Mutating a minibinder against a family 4 glycosyltransferase

The target was a glycosyltransferase family 4 protein from Eubacteriales.

Target sequence: MKVLIVNAILYTSETHCVKKVSSIDDCMIYDLCLAFQKAGHEVTLFAAEDYRPTEQTEFPFEIVWAKTKLTKLFPANVLPYCPYIRKLLKDRDFDLVITSEVFSLLSLMVVRHARCKVIVWQELAKHNNLLHKLPSKFWYNIIARLFFRDVTVVGRSNNAREFISHYCNNVASTFIDHGVNPDKFRPRADKEKFFIIPSQLIQRKQIDLSIQAFSEFAAENGDYSLYIFGEGEERENLETFAAICGVSDRVKFFGKVPHDTLTEYLAKASAMLVYTRKDNNMISVVESIACATPVVTTSVPYNAAYIKKYQLGIVSDNWGKDELNEIINSNSFYINNCINYREELSDDRRVKQFLELR

Starting binder: LISPDMSPSDKLFTTLVLIAAAMINAARERAKALWRQYAKENGLSEDAINATDEELDDYLAPLVWDPDGDGPFARYLRRKR

Folding the sequences together gives this model.
Amino acid sequence: MKVLIVNAILYTSETHCVKKVSSIDDCMIYDLCLAFQKAGHEVTLFAAEDYRPTEQTEFPFEIVWAKTKLTKLFPANVLPYCPYIRKLLKDRDFDLVITSEVFSLLSLMVVRHARCKVIVWQELAKHNNLLHKLPSKFWYNIIARLFFRDVTVVGRSNNAREFISHYCNNVASTFIDHGVNPDKFRPRADKEKFFIIPSQLIQRKQIDLSIQAFSEFAAENGDYSLYIFGEGEERENLETFAAICGVSDRVKFFGKVPHDTLTEYLAKASAMLVYTRKDNNMISVVESIACATPVVTTSVPYNAAYIKKYQLGIVSDNWGKDELNEIINSNSFYINNCINYREELSDDRRVKQFLELR
Amino acid sequence: LISPDMSPSDKLFTTLVLIAAAMINAARERAKALWRQYAKENGLSEDAINATDEELDDYLAPLVWDPDGDGPFARYLRRKR
């Protein structure tokens, strides 16, 4: 099939500093495009030129880099206007268009002008909080009901599915989250004696609770270490807390490392630890499972539901040394479950899920 | 699709899109105003205090789409009337 994937905003800046992107290989939509191509489809990615990488010039699938217009009215990083989408949809025959978000000018133009099946992939699960939610309420209550009533919509999570069901009539009963490219990960059954935390070092992640649990475990398991990757405002506080817990020599802070280096450590770790107070879909959890590394987590992240259901690790809101002992004593059991589940997290599975909605 | 019985009007479509754009841009202007107030009240870095409108527009763009943000400013936004 000829598949058009419309995703104008390829990534977001996390800081007000200039963000430099030398390549887009780490963009999640890129791996989905690769998976569609691997399945034998002719894939075209439509993206705003504002997101073109500085060094990467060759791509395994066609990318249409579209100019944004009227950017004072339609800011490129908020609500991009790419008028070329209309010409592209007129001049070329596609069998399927997948577009991101109902609250998108490009999705609106796709729904209006596409001559084939359209699937809208909805991530947002609430109205934004600006101006008492008025821009979002206007879009969903007026524009979505008028133009997106009967278009096929699939949520990226249960929360997104439930939210968009208030405004659209043809919402899939299940959801399709972002997958992972399993070829980028090397699952290992032979684990080393360390736990891993790949995370921003901020209060929300509650890494101090993970250090506390590790310190109690380490009192009985002297050969284990805890490896913490990432940066953030809490780094000095967490180093001090590790010293207070008596585990400074066993807790190592690596800082920010290249993604390939991180995935090598993920594959070697006995488990990944999560004590977040608030998160949705944690990509690091998906990557850990793809590396065959079980996850010990609270019930808070979206991932916890499938981790518990398929026994990809342990889910407990007060996990501690007992759970850490369980994960290492039955490590092969949880590792094998992760190996069996990797395909369900793959972009190859997402391709099949989208084609079933077609 | 609007109902099959309606002839789409370019005027209606254009009007609704322009209204949405105006509301989004009003929200962005308010976010910048709240950021400047927040930065002043909390004595943030010299770079943050002296940020231009363009730098703030780029910095704050993710907050338009992330109602669950968890930084101090995201919490400040959720508390404003």
């Amino acid at each position: 099939m000829k598949v058009l994937i419309v995703n104008a905003i390829l990534y977001t800046s996390e800081t007000h500093c200039v963000k430099k992107v030398s390549s887009i290989d780490d963009c999640m939509i890129y791996d989905l495009c690769l998976a569609f191509q691997k399945a034998g489809h002719e894939v075209t990615l439509f993206a705003a030129e504002d997101y073109r990488p500085t060094e990467q010039t060759e791509f395994p699938f066609e990318i249409v880099w579209a100019k944004t217009k009227l950017t004072k009215l339609f800011p490129a990083n908020v609500l991009p206007y790419c008028p070329y989408i209309r010409k592209l949809l007129k001049d070329r025959d596609f069998d399927l268009v997948i577009t991101s978000e109902v609250f998108s000018l490009l999705s609106l133009m796709v729904v209006r002008h596409a001559r084939c099946k359209v699937i809208v992939w909805q991530e947002l699960a609430k109205h934004n909080n600006l101006l008492h939610k008025l821009p979002s309420k206007f879009w969903y209550n007026i524009i979505a009901r008028l133009f997106f009533r009967d278009v096929t919509v699939v949520g990226r999570s249960n929360n997104a599915r439930e939210f968009i069901s208030h405004y659209c009539n043809n919402v899939a009963s299940t959801f399709i989250d972002h997958g992972v490219n399993p070829d980028k990960f090397r699952p290992r059954a032979d684990k080393e004696k360390f736990f891993i935390i790949p995370s921003q070092l901020i209060q929300r992640k509650q890494i101090d609770l993970s250090i506390q649990a590790f310190s109690e475990f380490a009192a009985e398991n002297g050969d284990y270490s805890l490896y913490i990757f990432g940066e953030g405002e809490e780094r000095e506080n967490l180093e001090t807390f590790a010293a207070i817990c008596g585990v400074s020599d066993r807790v190592k802070f690596f800082g920010k490392v290249p993604h390939d280096t991180l995935t090598e450590y993920l594959a070697k770790a006995s488990a990944m630890l999560v004590y977040t107070r608030k998160d949705n879909n944690m990509i690091s959890v998906v990557e850990s499972i793809a590396c065959a590394t079980p996850v010990v987590t609270t019930s808070v992240p979206y991932n916890a539901a499938y981790i518990k259901k398929y026994q990809l690790g342990i889910v407990s809101d007060n996990w501690g040394k007992d759970e850490l002992n369980e994960i290492i004593n039955s490590n092969s059991f949880y590792i094998n479950n992760c190996i069996n589940y990797r395909e369900e997290l793959s972009d190859d599975r997402r391709v099949k899920q989208f084609l079933e909605l077609r | 699709l609007i109902s099959p019985d309606m002839s789409p009007s370019d005027k209606l479509f254009t009007t609704l899109v322009l209204i949405a754009a105006a509301m989004i841009n009003a929200a962005r202007e308010r976010a910048k105003a709240l950021w400047r107030q927040y930065a002043k009240e909390n004595g943030l870095s010299e770079d943050a205090i002296n940020a231009t409108d363009e730098e703030l527009d780029d910095y704050l763009a993710p907050l338009v789409w992330d109602p669950d943000g968890d930084g101090p400013f995201a919490r400040y936004l959720r508390r404003k009337r």

All structures and binding outcomes here were computed predictions, not experimental measurements.

After Leu1→Phe, Leu16→Glu and Ala20→Ile, the binder was predicted to bind far more loosely than the starting design, the first incumbent. In binder helix 1, Leu16 had rested against target Ile142, Ile143 and Phe147, and Ala20 against target Phe138 and Trp139, while Leu1 had no steady partner. No reliable complex emerged. Burying a charge among hydrocarbons was a likely cost, and isoleucine may have added crowding.

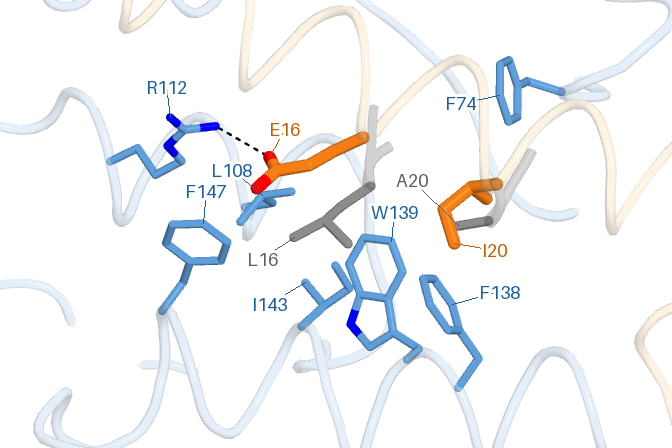
Leu16→Glu and Ala20→Ile near target Phe138, Trp139, Ile143 and Phe147, with old side chains gray, new ones orange and target residues blue. Dashes in these pictures mark polar contacts in a single prediction; some don't hold up in repeat predictions, and the text doesn't count them.

When Leu16→Met and Leu18→Phe were introduced, predicted affinity fell sharply. Binder Leu18 had only grazed target Leu73, whereas Leu16 occupied a hydrophobic patch. The design could not be placed with confidence, and the old contacts did not explain so large an effect from mutations that stayed nonpolar.

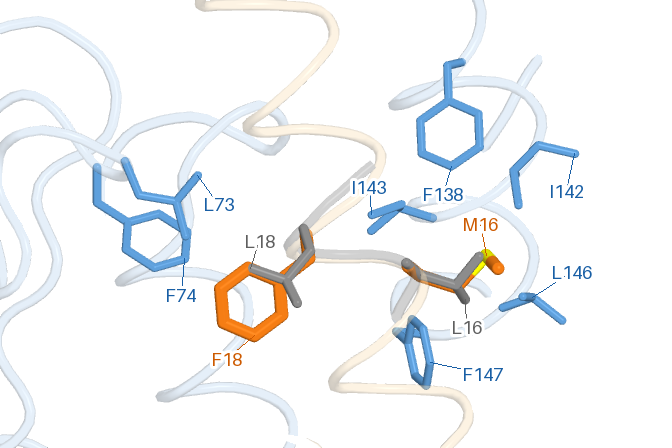
Leu16→Met and Leu18→Phe near target Leu73, Ile142, Ile143 and Phe147.

The design carrying Ile24→Leu and Ala33→Glu was predicted to be tighter than the incumbent and replaced it. Ile24 had touched target Phe103; leucine also reached target Val78, Leu79 and Pro135. Glu33 made no steady contact, but binder Leu63 gained packing against target Leu130 and a backbone hydrogen bond to target Asn129. Moving the branch point of residue 24 outward plausibly improved its fit.

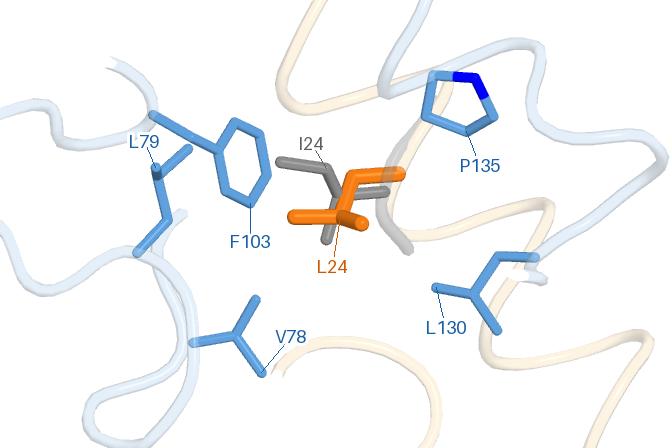
Ile24→Leu among target Val78, Leu79, Phe103 and Pro135.

After Val17→Thr, Arg30→Gln and Leu63→Ile, the binder was expected to bind much more weakly. Val17 had lain against target Phe74 and Leu105, Arg30 had brushed target Leu131, and Leu63 had engaged target Asn129 and Leu130. With no dependable structure, the cause was uncertain: threonine brought a hydroxyl to a nonpolar site, and β-branched isoleucine may have disturbed binder helix 3.

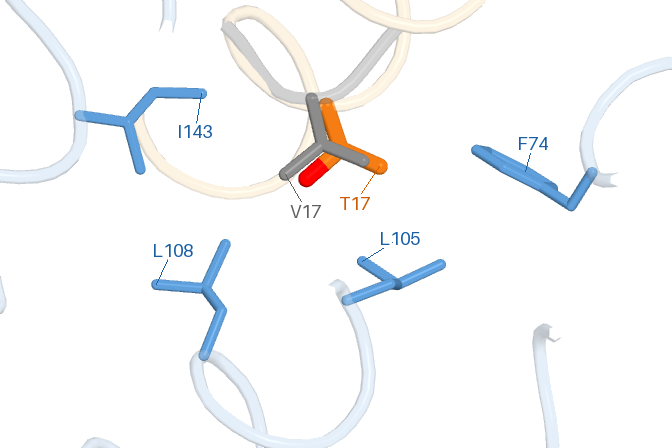
Val17→Thr beside target Phe74 and Leu105.

With Gly69→Asn and Arg81→Phe in the binder, computed affinity dropped steeply. Binder position 69 stayed clear of the target. Arg81 had skimmed target His132, whereas Phe81 met target Leu130 and Leu131 and hydrogen-bonded to His132 through its backbone. Elsewhere, binder Ala27, Leu63 and Val64 lost their links to target Pro135, Asn129 and Phe103, respectively. This exchange did not clearly account for the size of the drop.

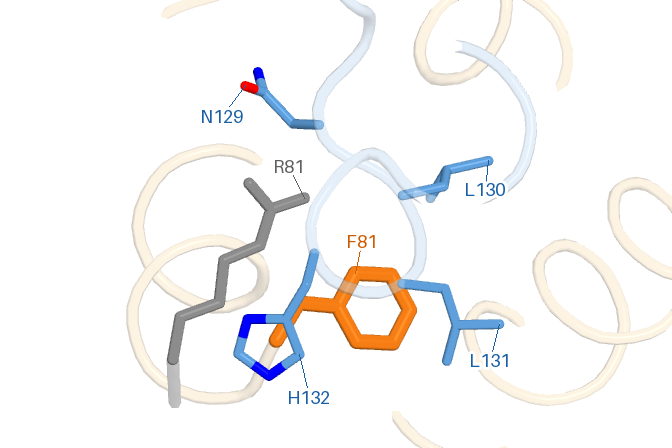
Arg81→Phe near target Leu130, Leu131 and His132, with the old binder superimposed on the new pose.

The design combining Leu60→Phe, Pro62→Glu and Arg81→Phe was modelled as tighter and became the incumbent. Leu60 and Pro62 had lacked steady contacts; Phe60 now reached target Val78 and Leu130, and Glu62 grazed target His16. Phe81 again covered target Leu130 and Leu131, this time pairing backbones with target His132. Two rings around the same target leucine probably buried more nonpolar surface, although the previous design showed that Phe81 did not guarantee a gain.

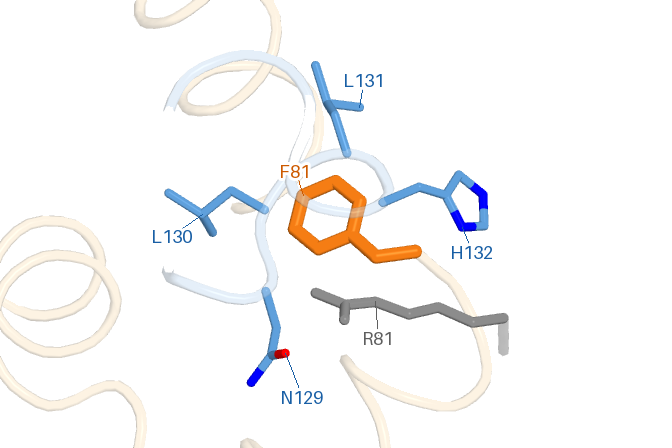
Arg81→Phe beside target Asn129 through His132, with the old binder overlaid on the new pose.

After Ala31→Thr and Leu63→Gly, predicted binding was far looser. Ala31 had made no steady contact, but Leu63 had leaned on target Leu130. No trustworthy complex was obtained. Glycine both removes a side chain and tends to destabilize helices, making it the likelier cause.

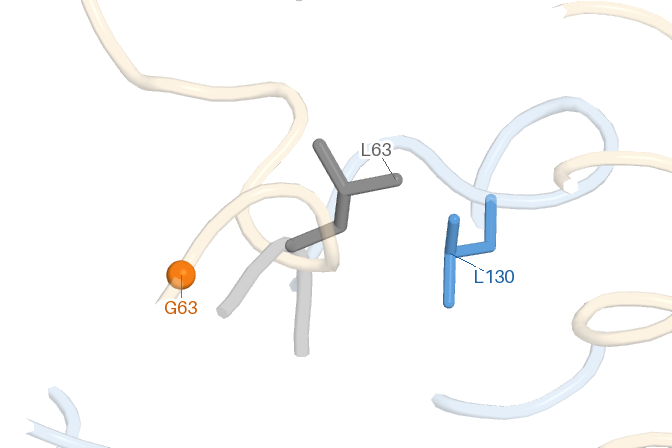
Leu63→Gly beside target Leu130, with the variant placed on the earlier pose.

When Ala20→Leu, Glu62→Phe and Arg75→Leu were introduced, modelled affinity fell greatly. Leu20 kept alanine's partners, target Phe138 and Trp139, and added target Leu79, Phe103 and Pro135. Phe62 met target Glu14, and position 75 remained out of contact. Binder Leu16, however, lost target Phe147. The larger residue 20 may have shifted helix 1, illustrating that more contacts need not mean a better fit.

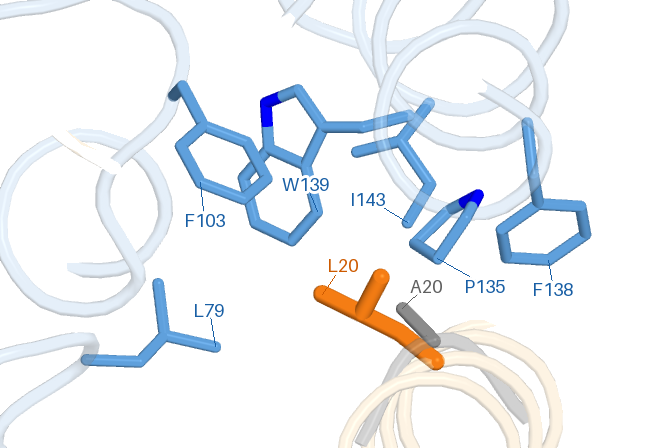
Ala20→Leu among target Leu79, Phe103, Pro135, Phe138 and Trp139.

The design with Ala31→Thr, Asp53→Glu and Gly69→Asn was predicted to be tighter than the incumbent, and all three mutations were kept. None of these positions had made steady contact, and only Thr31 now brushed the target, at Leu130. Binder Val64 gained packing with target Leu130, and Phe81 with target His132, while binder Trp65 lost target Val78. The benefit may have been indirect, as the contacts gave no clear explanation. Thr31 and Asn69 had both appeared in rejected designs, so a group's result could not be assigned to each member.

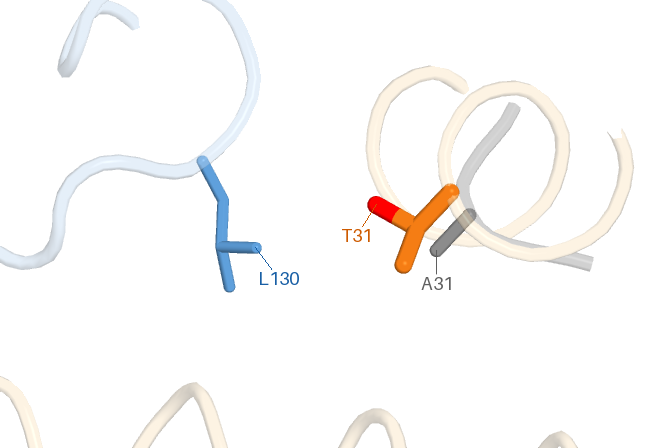
Ala31→Thr beside target Leu130.

After Phe13→Arg and Phe81→Leu, the binder was predicted to hold far more loosely. Phe13 had nestled against target Leu108, Arg112 and Phe147, and Phe81 against target Leu130, Leu131 and His132. The new binding mode was unresolved. Arginine probably suited neither the hydrophobic neighbors nor the like charge of target Arg112, and Leu81 offered less surface than a ring.

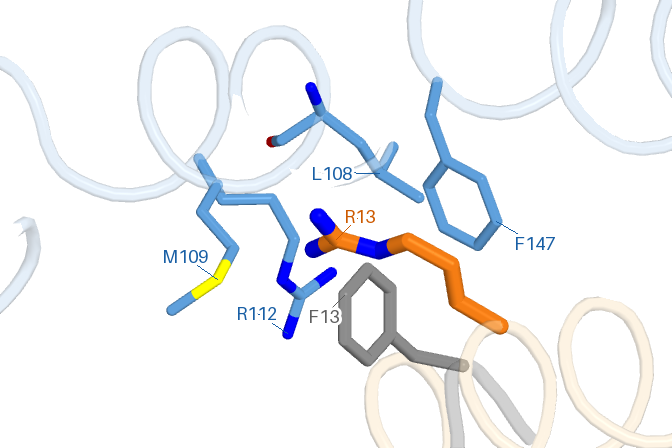
Phe13→Arg near target Leu108, Arg112 and Phe147, with the variant placed on the earlier pose.

Putting Asp58→Val and Phe81→Ser into the binder greatly lowered its expected affinity. Valine could not reproduce the side-chain hydrogen bond from Asp58 to target Asn77, and serine was presumably too small and polar to cover target Leu130 and Leu131. No convincing complex formed, and either loss could have been responsible.

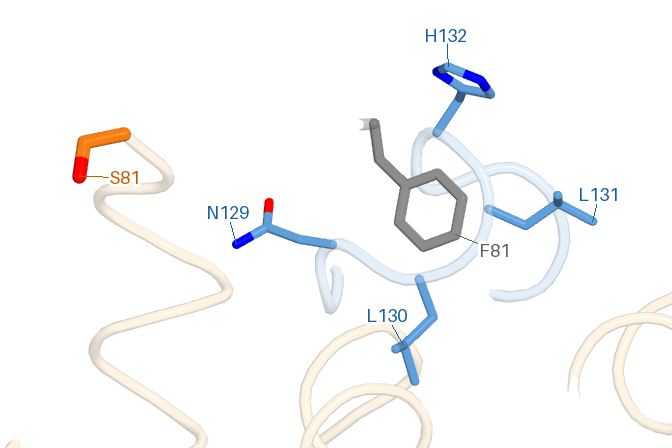
Phe81→Ser near target Leu130, Leu131 and His132, with the variant overlaid on the earlier pose.

The design bearing Val64→Ser, Trp65→Glu and Asp68→Trp was computed to be far looser than the incumbent. Val64 had contacted target Val78, Phe103 and Leu130. Trp65 had lain against target Ile9, Phe103 and Leu124 while hydrogen-bonding to the backbone of target Asn77, and Asp68 had formed a salt bridge with target Lys126. Reversing the polarity of all three sites probably explained why no reliable placement was found.

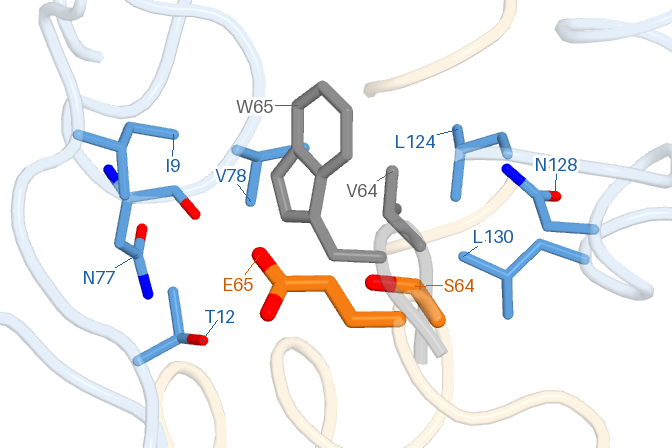
Trp65→Glu and Val64→Ser near target Ile9, Asn77, Val78, Leu124 and Leu130.

After Leu24→Arg, Ala27→Ile and Leu77→Glu, modelled binding was much weaker. Leu24 had touched target Phe103 and Pro135, Ala27 target Leu131, and Leu77 only the edge of target Leu130. The resulting complex was uncertain, but a buried charge at binder position 24 was a plausible penalty, perhaps compounded by bulk at 27.

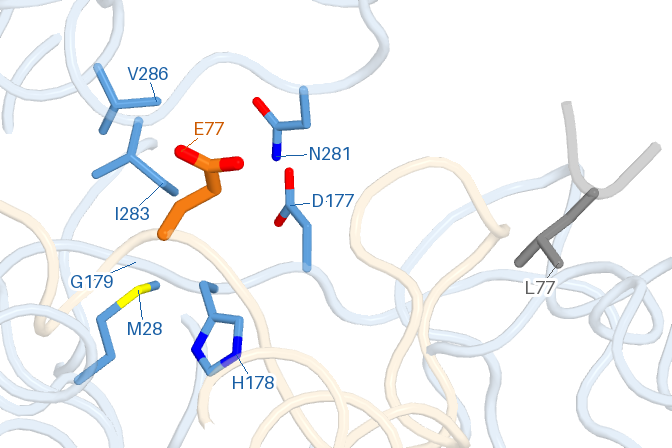
Leu77→Glu with target Asp177, His178, Asn281 and Ile283, the variant superimposed on the earlier pose.

When Phe60→Ile, Ala61→His and Trp65→Thr were introduced, predicted affinity fell steeply. Ile60 scarcely reached the ring's former partners, target Val78 and Leu130, and Thr65 only grazed target Tyr11 and Leu124. Where Ala61 had rested on target Asn77, His61 bonded to that residue's backbone and touched target Ile9 and Cys17. Histidine thus took over part of the tryptophan's role, apparently without offsetting the loss of two large rings.

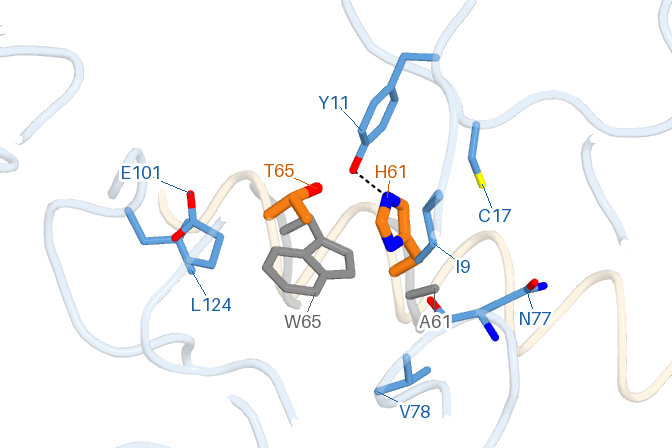
Trp65→Thr and Ala61→His near target Ile9, Tyr11, Cys17, Asn77 and Leu124.

The design containing Met23→Gln and Trp65→Leu was expected to be far looser than the incumbent. Met23 had lain across target Leu134, Pro135 and Phe138, a surface probably ill suited to an amide. Leu65 remained hydrophobic but lacked the indole's breadth and hydrogen-bond donor. No dependable structure was available to separate these effects.

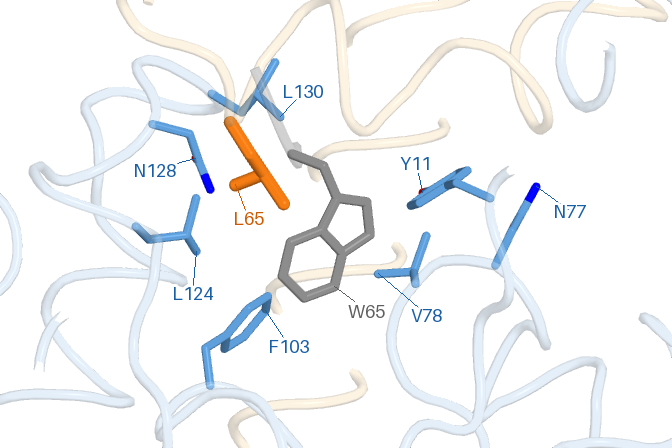
Trp65→Leu near target Asn77, Phe103 and Leu124, with the variant placed on the earlier pose.

After Lys40→Ala, Trp65→Tyr and Lys80→Tyr, the binder was predicted to bind more loosely. Binder position 40 stayed out of contact, and 80 still skimmed target His132. Tyr65 packed against target Val78 and bonded to its backbone, giving up target Ile9, Asn77, Phe103 and Leu124. The decline was milder than in the other designs lacking Trp65, suggesting that an aromatic donor was a partial substitute.

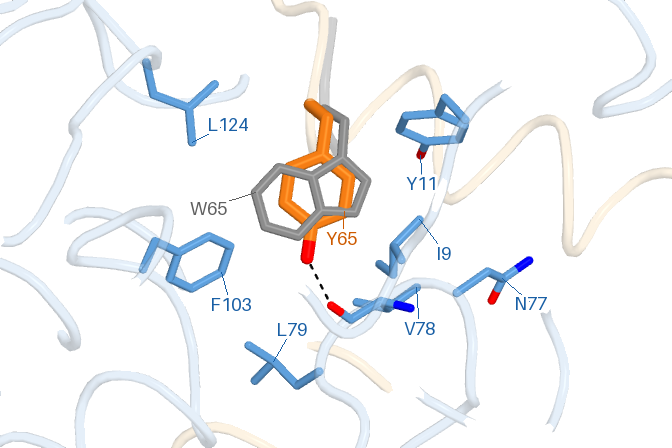
Trp65→Tyr among target Ile9, Asn77, Val78, Phe103 and Leu124.

With Phe13→Leu, Asp58→Phe and Phe60→Met in the binder, computed affinity fell. Leu13 retained all the partners of Phe13. Phe58 exchanged the hydrogen bond to target Asn77 for packing against target Ser13, Thr15 and His16, and Met60 kept target Leu130 but lost Val78. The latter two mutations seemed the likelier costs, though neither was tested alone.

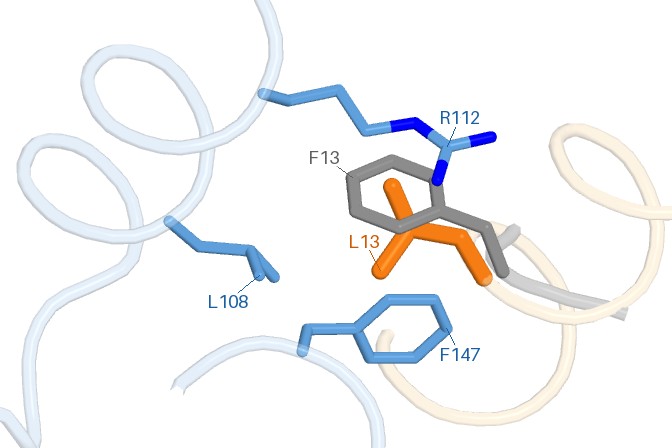
Phe13→Leu beside target Leu108, Arg112 and Phe147.

The best design was therefore the incumbent carrying Ile24→Leu, Ala31→Thr, Ala33→Glu, Asp53→Glu, Leu60→Phe, Pro62→Glu, Gly69→Asn and Arg81→Phe. It was predicted to bind far more tightly than the starting binder, through a confidently modelled interface.

Final binder: LISPDMSPSDKLFTTLVLIAAAMLNAARERTKELWRQYAKENGLSEDAINATEEELDDYFAELVWDPDNDGPFARYLRRKF

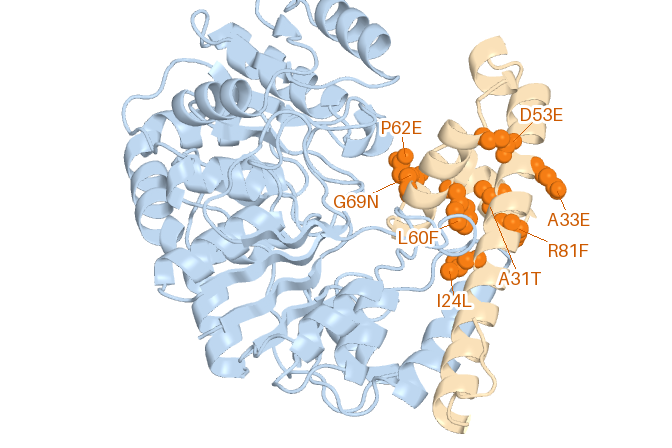
The final complex, with the target pale blue, the binder pale orange and side chains that differ from the start as orange spheres.

The predictions favored a broad hydrophobic interface, although every preference was inferred from mutations made in groups. On binder helix 1, they favored Phe13, Leu16, Val17, Met23 and Leu24 against the target surface around Phe74, Phe103, Phe138 and Phe147, with a small Ala20 facing target Trp139. On helix 3, they favored Phe60, Leu63 and Val64 around target Leu130, joined by the terminal Phe81, and Trp65 for its combined packing and hydrogen bond. Binder Asp10, Asp58 and Asp68 supplied polar links to target Arg112, Asn77 and Lys126, respectively. The predictions disfavored charged or polar residues at the hydrophobic positions, extra bulk at binder position 20, glycine at 63, and smaller replacements for the rings at 60, 65 and 81.